Client: The target is an N-acetyltransferase from Brothochrix thermosphacta, and the site spans helices, strands and loops rich in charged and aromatic residues.

Target sequence: MMYAREMKKEDLPRLREIFLKVRTAAFAWDKTETYKLEDFDKQTIDEEVLLIEEEGEILGFVSTYVPDSFIHHLFVDTTKSRKGVGSQLIAEALNRIELPATLKCVTENEKALAFYAKEGWVKTIQEKDDGISYWVMKYTN

Starting minibinder, 68 residues: MLVVKLNVSKLSEEKIKELKEFVSAFDELKLEEKGEYIYVYSNGSFETRQHLLYWLRRRKIPYEPQNQ

Folding the sequences together gives this model.
């Protein structure tokens, strides 16, 4: 049975592995050779991290910067994922922040864009950083 | 590449110290002080460049972004 909870210190080794593994596989367009395990700690400073686990296995997590209602990271371990993990993580994050919420999604990540659209997120502005284009997406209700 | 340019006159000494500490934690980032400005360069990942921008914004540190 899956359930969501806040991360604990004991979860750090596994969350670091998930963040490294999933990003390296998904973000081939970035300089993934520079990615490190400790990136998780740096990239989630001052953020709330919620995870979903089932029978002691962490299936994915979401990291949110609450003051800006910004969902910074959403990662599902696809080797262990079950249907609905991403949807449940987003729902849990949205329950803890004021609307409207925002996130950024690289334009070439068509699967993630389709997922967010299905979950009610809309594209607002497209930005570019050193040749990499991304959408700022917004959720209002 | 140049990521941000910061006007020293708009920063407290404490904020400058925090910025230097942040930049020093990333091999990909380089900081240069010249005249009235601090320049931060990156030869690294998109994630690290975005992280620098988030860090500055969350601390309300004014900066001039380079490129959209």
């Amino acid at each position: 049975m899956m359930y969501a909870r806040e991360m604990k210190k004991e979860d750090l080794p596994r969350l670091r592995e998930i963040f490294l593994k999933v990003r390296t596989a998904a973000f081939a367009w970035d300089k993934t050779e520079t990615y490190k395990l400790e990136d998780f700690d740096k990239q989630t400073i001052d953020e709330e991290v919620l995870l979903i686990e089932e029978e002691g296995e962490i299936l994915g997590f979401v990291s949110t910067y609450v003051p800006d209602s910004f969902i910074h990271h959403l990662f599902v371990d696809t080797t262990k994922s079950r249907k609905g993990v991403g949807s449940q993580l987003i729902a849990e994050a949205l329950n803890r922040i004021e609307l409207p919420a925002t996130l950024k999604c690289v334009t070439e990540n068509e699967k993630a864009l389709a997922f967010y659209a299905k979950e009610g997120w809309v594209k607002t502005i497209q930005e570019k950083d050193d040749g990499i284009s991304y959408w700022v997406m917004k959720y209002t209700n | 590449m140049l990521v941000v340019k910061l006007n020293v006159s708009k920063l407290s000494e404490e904020k400058i110290k925090e910025l230097k500490e942040f930049v020093s934690a990333f091999d990909e980032l380089k900081l240069e002080e010249k005249g009235e400005y601090i320049y931060v360069y990156s030869n690294g990942s998109f994630e690290t460049r975005q992280h620098l921008l988030y860090w500055l914004r969350r601390r309300k540190i004014p900066y001039e972004p380079q490129n959209q």

Consultant: Every structure and change in binding here comes from computation, not measurement. The binder's second helix supplies most contacts, reaching from target Trp29 and Ile132 to target Tyr65 and Phe70. Each variant is compared with the template, the best design so far.

Client: What does A25M/Q50M do?

Consultant: It ranks about level, so the template stays. Binder Met25, in the first helix, keeps a backbone hydrogen bond to target Lys42 and adds packing there. In the second helix, Met50 trades hydrogen bonds to target Lys104 and Asp129 for glancing contact.

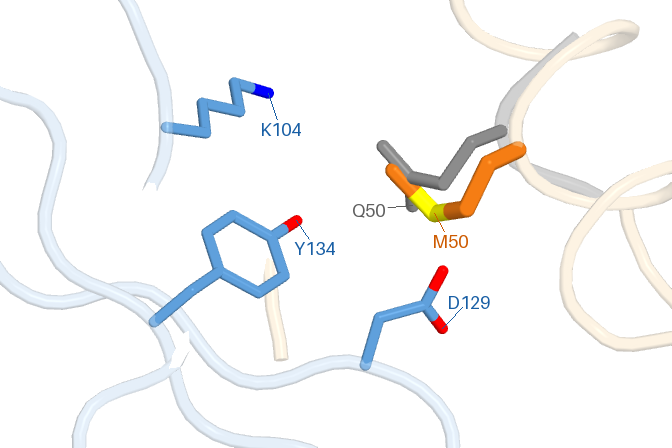
Q50M beside target Lys104, Asp129 and Tyr134, with the old side chain gray, the new one orange and target residues blue. Only one of the repeated predictions is pictured each time, with dashes for its possible hydrogen bonds; the text goes by what most predictions agree on, which may be fewer bonds.

Client: And Y54I/R58F, farther along the second helix?

Consultant: The pair is predicted to be harmless, but isn't kept. The smaller Ile54 retains target Phe70 and loses His72 and Lys104. Phe58 gives up a salt bridge to target Glu47 and lies against Tyr65, Asp68 and Phe70. New packing may offset the losses.

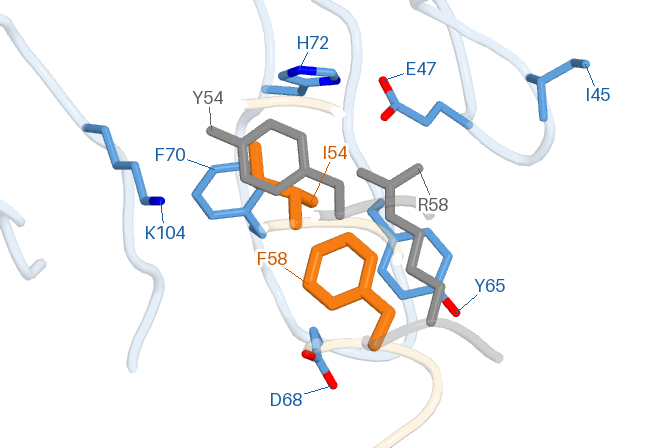
Y54I/R58F near target Glu47, Tyr65, Phe70 and His72.

Client: How about F26W/F46M/E47Q/T48L?

Consultant: This ranks better and becomes the template. The larger Trp26, in a binder loop, reaches target Asp39 as well as Lys42. Met46 keeps target Trp29 and Ile132, while Leu48 makes no lasting contact. Binder Gln47 loses a salt bridge to target Arg23 but removes a negative charge near Asp39. Relieving that repulsion may help, though no swap is isolated.

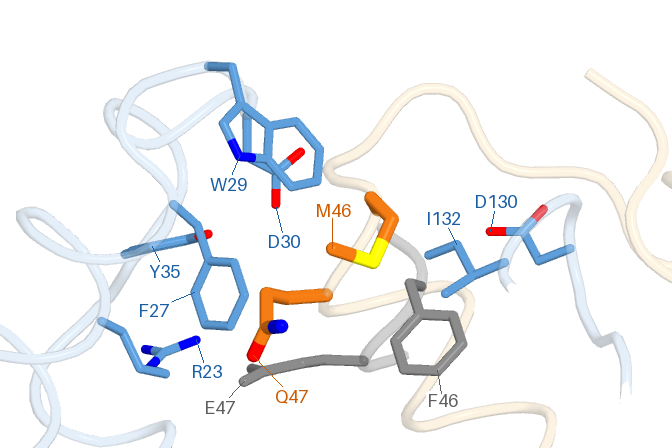
F46M/E47Q among target Arg23, Trp29, Tyr35 and Ile132.

Client: What happens with W26E/H51R/L53W/R58Y?

Consultant: It comes out far behind in the prediction, with no reliable placement on the target. Glu26 may be repelled by target Asp39, and Tyr58 cannot replace arginine's salt bridges to target Asp46 and Glu47. Larger side chains at binder positions 51 and 53 might also crowd target Gln43 and Asp129.

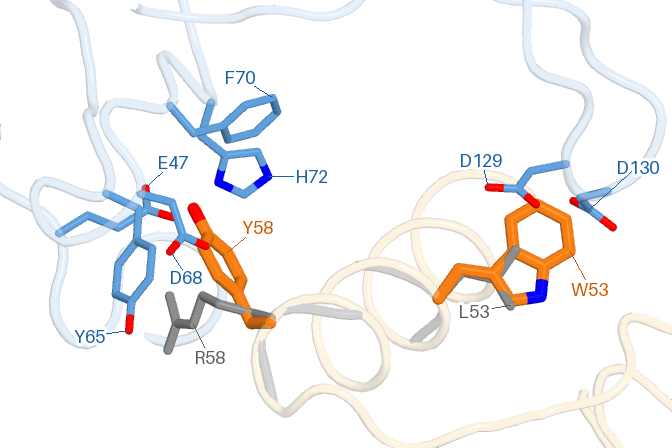
L53W/R58Y laid onto the template's pose, near target Glu47, Tyr65 and Asp129.

Client: And S45H/Q50H?

Consultant: These swaps are predicted to be very harmful, and the binding geometry becomes uncertain. In the template, loop residue Ser45 nestles against target Lys31 and Tyr35, while Gln50 hydrogen-bonds to target Tyr134. A rigid histidine ring may fit poorly in either place.

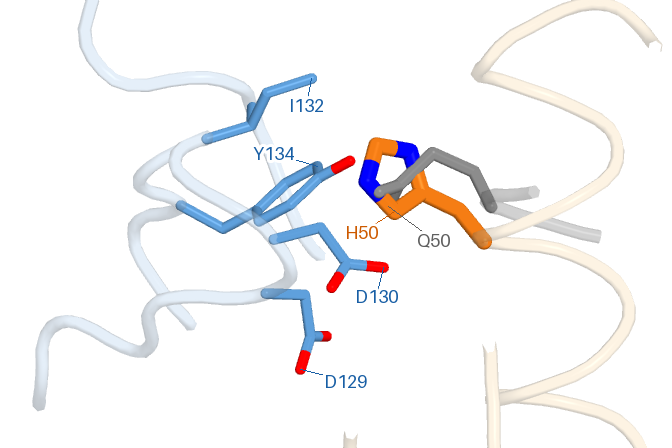
Q50H with target Asp129, Asp130, Ile132 and Tyr134.

Client: What about A25M alone?

Consultant: It is predicted to improve binding and joins the template. The backbone hydrogen bond to target Lys42 persists, and the longer side chain now rests against that lysine, plausibly covering its hydrocarbon stem. The earlier tie involved another template and a second swap.

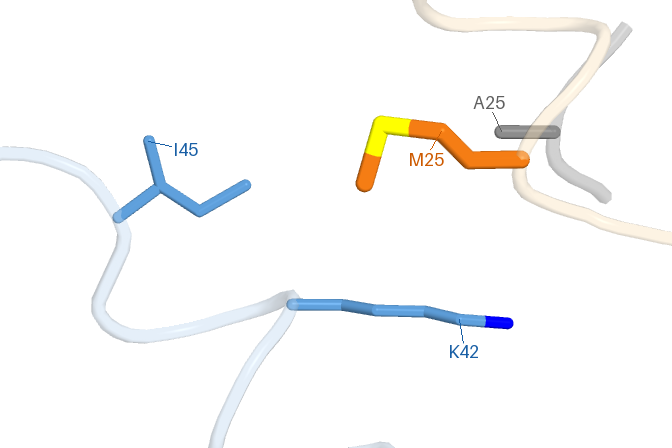
A25M beside target Lys42 and Ile45.

Client: How does G44A/S45H/Y54L/R58F fare?

Consultant: It ranks far worse. Binder Ala44 only brushes the target, and His45 adds contact with target Thr34. Leu54 and Phe58 still meet the target's aromatic patch, but lose the hydrogen bond and salt bridges to its Asp46 and Glu47 pair. Since similar swaps at 54 and 58 are tolerated in the starting design, bulk in the loop may share the blame.

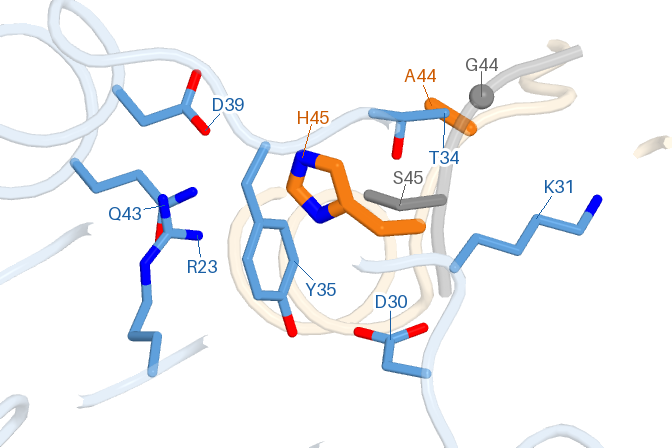
G44A/S45H near target Lys31, Thr34 and Tyr35.

Client: And M25E/S45Y/R58A/Q68K?

Consultant: That is predicted to impair binding severely, leaving no dependable pose to explain why. Glu25 replaces the methionine lying on target Lys42, Tyr45 enlarges the small loop serine, and Ala58 cannot form salt bridges. The binder's terminal Gln68 only skims target Lys128 to begin with.

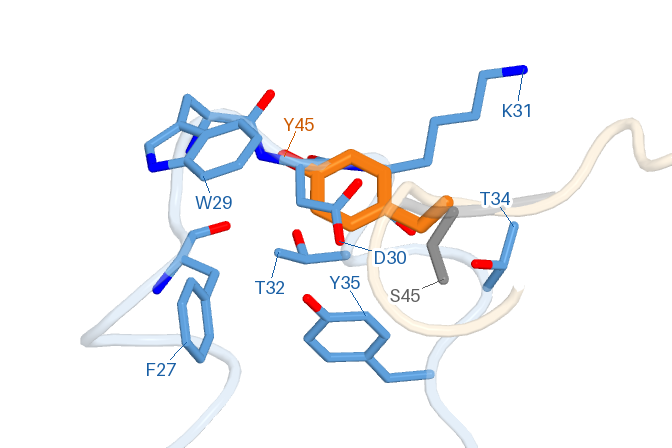
S45Y laid onto the template's pose, near target Lys31, Thr34 and Tyr35.

Client: What does R49V/Q66M do?

Consultant: The variant falls far behind in the prediction and cannot be placed with confidence. Valine cannot reproduce binder Arg49's salt bridge to target Asp130, and it suits helices less well. Binder Gln66 has no stable contact in this template, making position 49 the likelier cause.

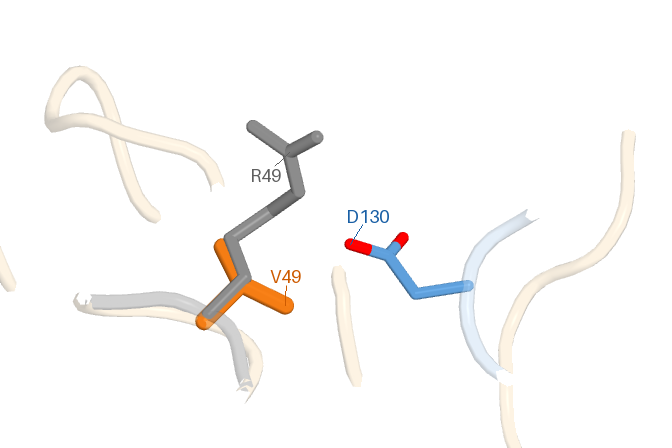
R49V laid onto the template's pose, beside target Asp130.

Client: And L2V?

Consultant: The ranking hardly moves, and the template stands. Neither side chain, in the binder's first strand, holds any contact with the target.

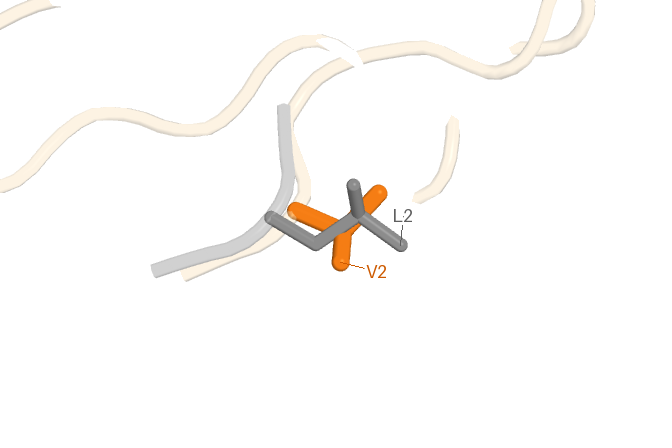
L2V, with no target residue near enough to draw.

Client: How about Q50M/W55I?

Consultant: It comes out ahead in the prediction, and both swaps carry forward. Met50 exchanges a hydrogen bond to target Asp129's backbone for packing against Ile132, a natural hydrophobic partner. Binder position 55 has no steady contact before or after. Elsewhere, binder Tyr63 and Gln66 gain hydrogen bonds to target Asp129 and the Asp130 backbone, respectively. The binder may settle differently, so neither swap earns sole credit.

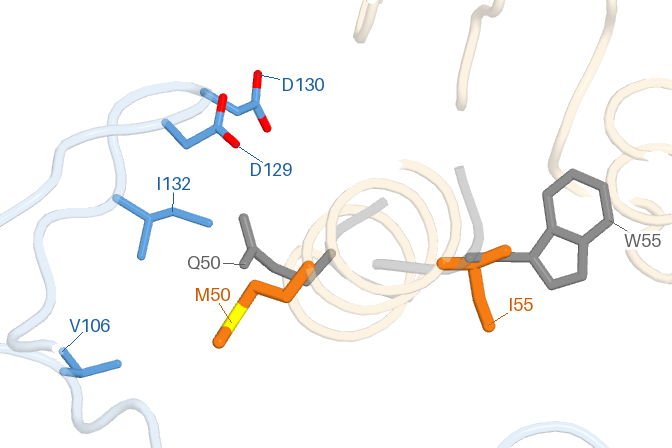
Q50M/W55I with target Val106, Asp129, Asp130 and Ile132.

Client: What about E28L?

Consultant: It is predicted to be harmless, without displacing the template. Leucine in this binder loop leans on target Thr34, which glutamate only grazes, but that contact seems to matter little.

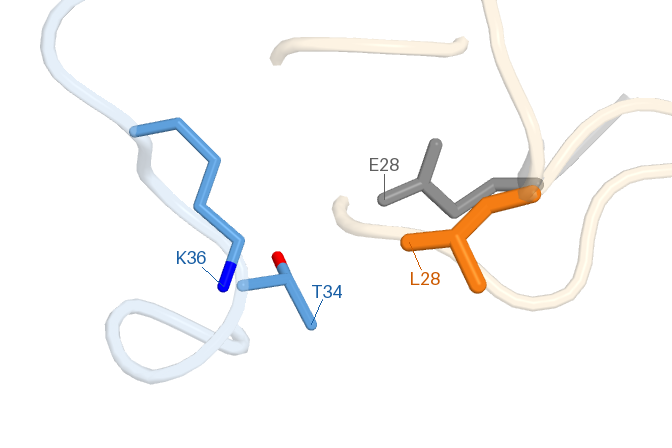
E28L beside target Thr34 and Lys36.

Client: And L53Y/P65A?

Consultant: This ranks about the same and isn't adopted. Binder Tyr53 keeps target Asp129 and adds packing and a hydrogen bond with Asp130, while Ala65 scarcely reaches the target. Binder Gln66 loses its own bond to Asp130, perhaps cancelling the gain.

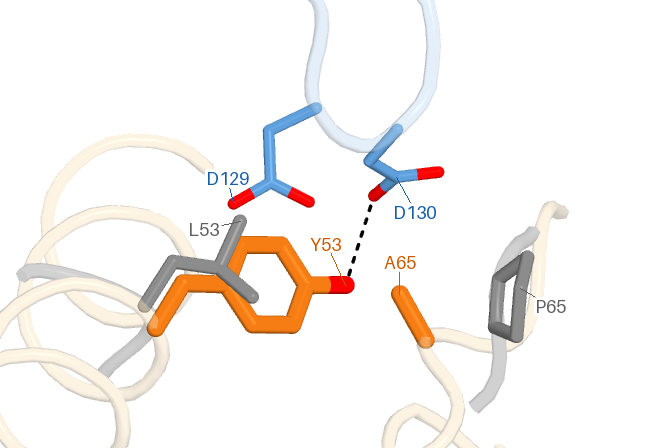
L53Y/P65A near target Asp129 and Asp130.

Client: How does E28R/M46I compare?

Consultant: It comes out level in the prediction, so nothing changes. Arg28 rests on target Thr34. Ile46 preserves the packing against target Trp29 and Ile132 and the backbone hydrogen bond to Asp30, suggesting that this spot accepts different hydrophobic shapes.

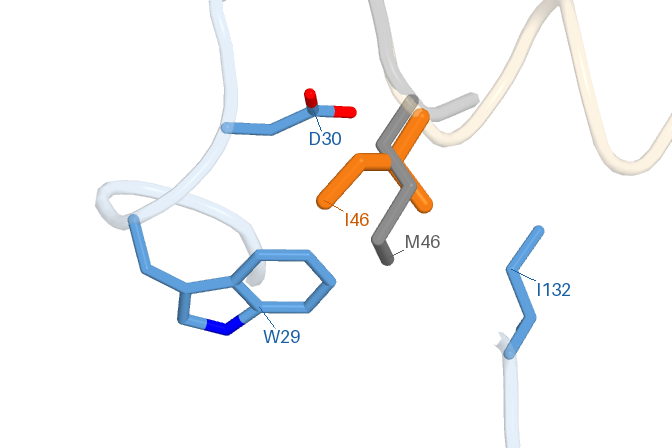
M46I among target Trp29, Asp30 and Ile132.

Client: What happens with W26Y/Q47E?

Consultant: It ranks worse. The smaller Tyr26 keeps target Lys42 but loses Asp39 and Gln43. Binder Glu47 regains the salt bridge to target Arg23, along with the like charge near Asp39. Lost packing, repulsion or both could be responsible.

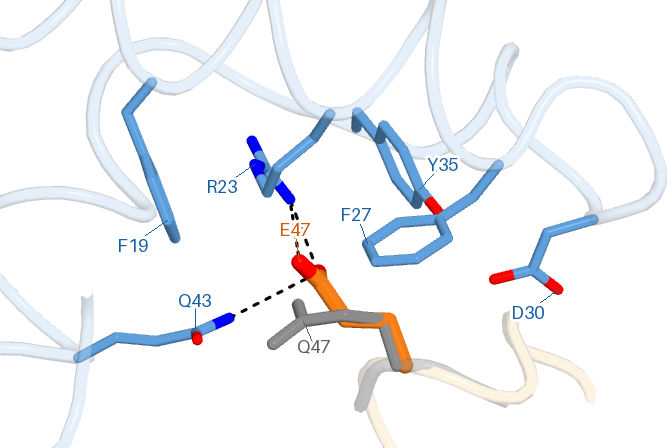
Q47E among target Arg23, Asp30, Tyr35 and Gln43.

Client: And K60R?

Consultant: The swap is predicted to be neutral and isn't kept. Arg60 forms a new salt bridge from a binder loop to target Asp68. The contacts don't explain why that brings no gain.

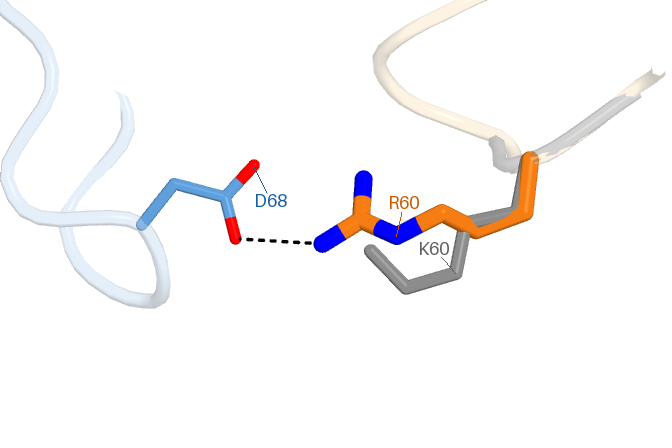
K60R beside target Asp68.

Client: What about G44I/Y54Q/R57K/R58K?

Consultant: It is predicted to be strongly harmful, with no trustworthy pose. In the template, Arg57 pairs with target Glu127 and Asp129, and Arg58 with target Asp46 and Glu47. Lysine keeps the charge but offers fewer hydrogen bonds. Gln54 also removes the ring lying on target Phe70 and His72, and Ile44 may strain a loop built around glycine. Any of these could contribute.

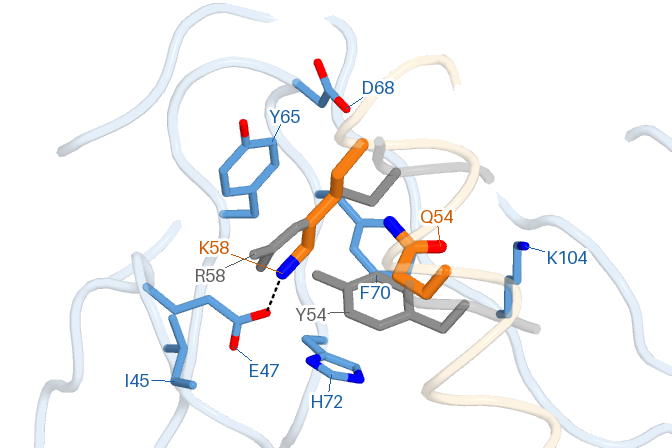
Y54Q/R58K near target Glu47, Tyr65, Phe70 and His72.

Client: And Q66M alone?

Consultant: It ranks about even, so the template stays. Met66 loses the packing and backbone hydrogen bond with target Asp130, which appear dispensable. That supports suspecting R49V in the earlier pair, although the template differs.

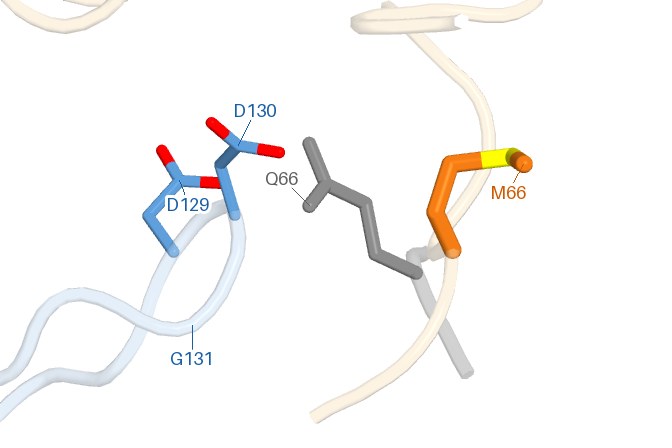
Q66M near target Asp129, Asp130 and Gly131.

Client: Which design is best overall?

Consultant: The one carrying A25M/F26W/F46M/E47Q/T48L/Q50M/W55I. It ranks far better than the start, and its interface is predicted with confidence.

Its sequence: MLVVKLNVSKLSEEKIKELKEFVSMWDELKLEEKGEYIYVYSNGSMQLRMHLLYILRRRKIPYEPQNQ

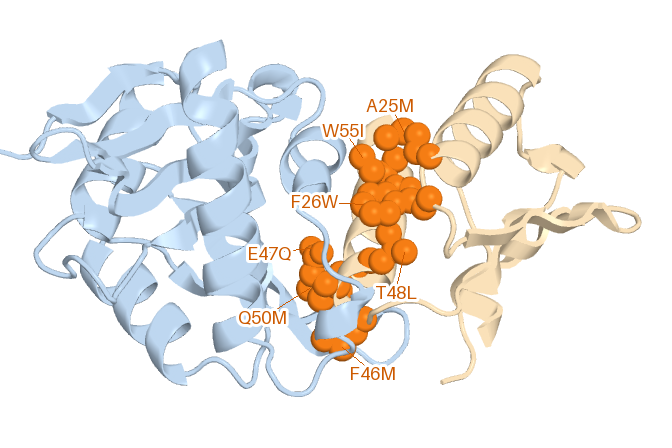
The final complex, with the target pale blue, the binder pale orange and side chains that differ from the start as orange spheres.

Client: So what does this target want from a binder?

Consultant: The predictions favor a helix combining hydrophobic packing with arginines that face the target's acidic residues. On the binder, that means a hydrophobic residue at 46 for target Trp29 and Ile132, Met50 for target Ile132, and Tyr54 for target Phe70 and His72. Binder Arg49, Arg57 and Arg58 meet target Asp130, the Glu127 and Asp129 pair, and the Asp46 and Glu47 pair, respectively.

Around target Asp39, Lys42 and Gln43, the predictions favor binder Met25, a broad Trp26 and a neutral, polar Gln47. Only Met25's benefit is isolated; the others are inferred from grouped swaps.

With the same caution, they argue against negative charge near target Asp39, bulk at binder positions 44 and 45, and stripping those arginines. Extra peripheral contacts from binder positions 28 and 60 bring no clear predicted gain.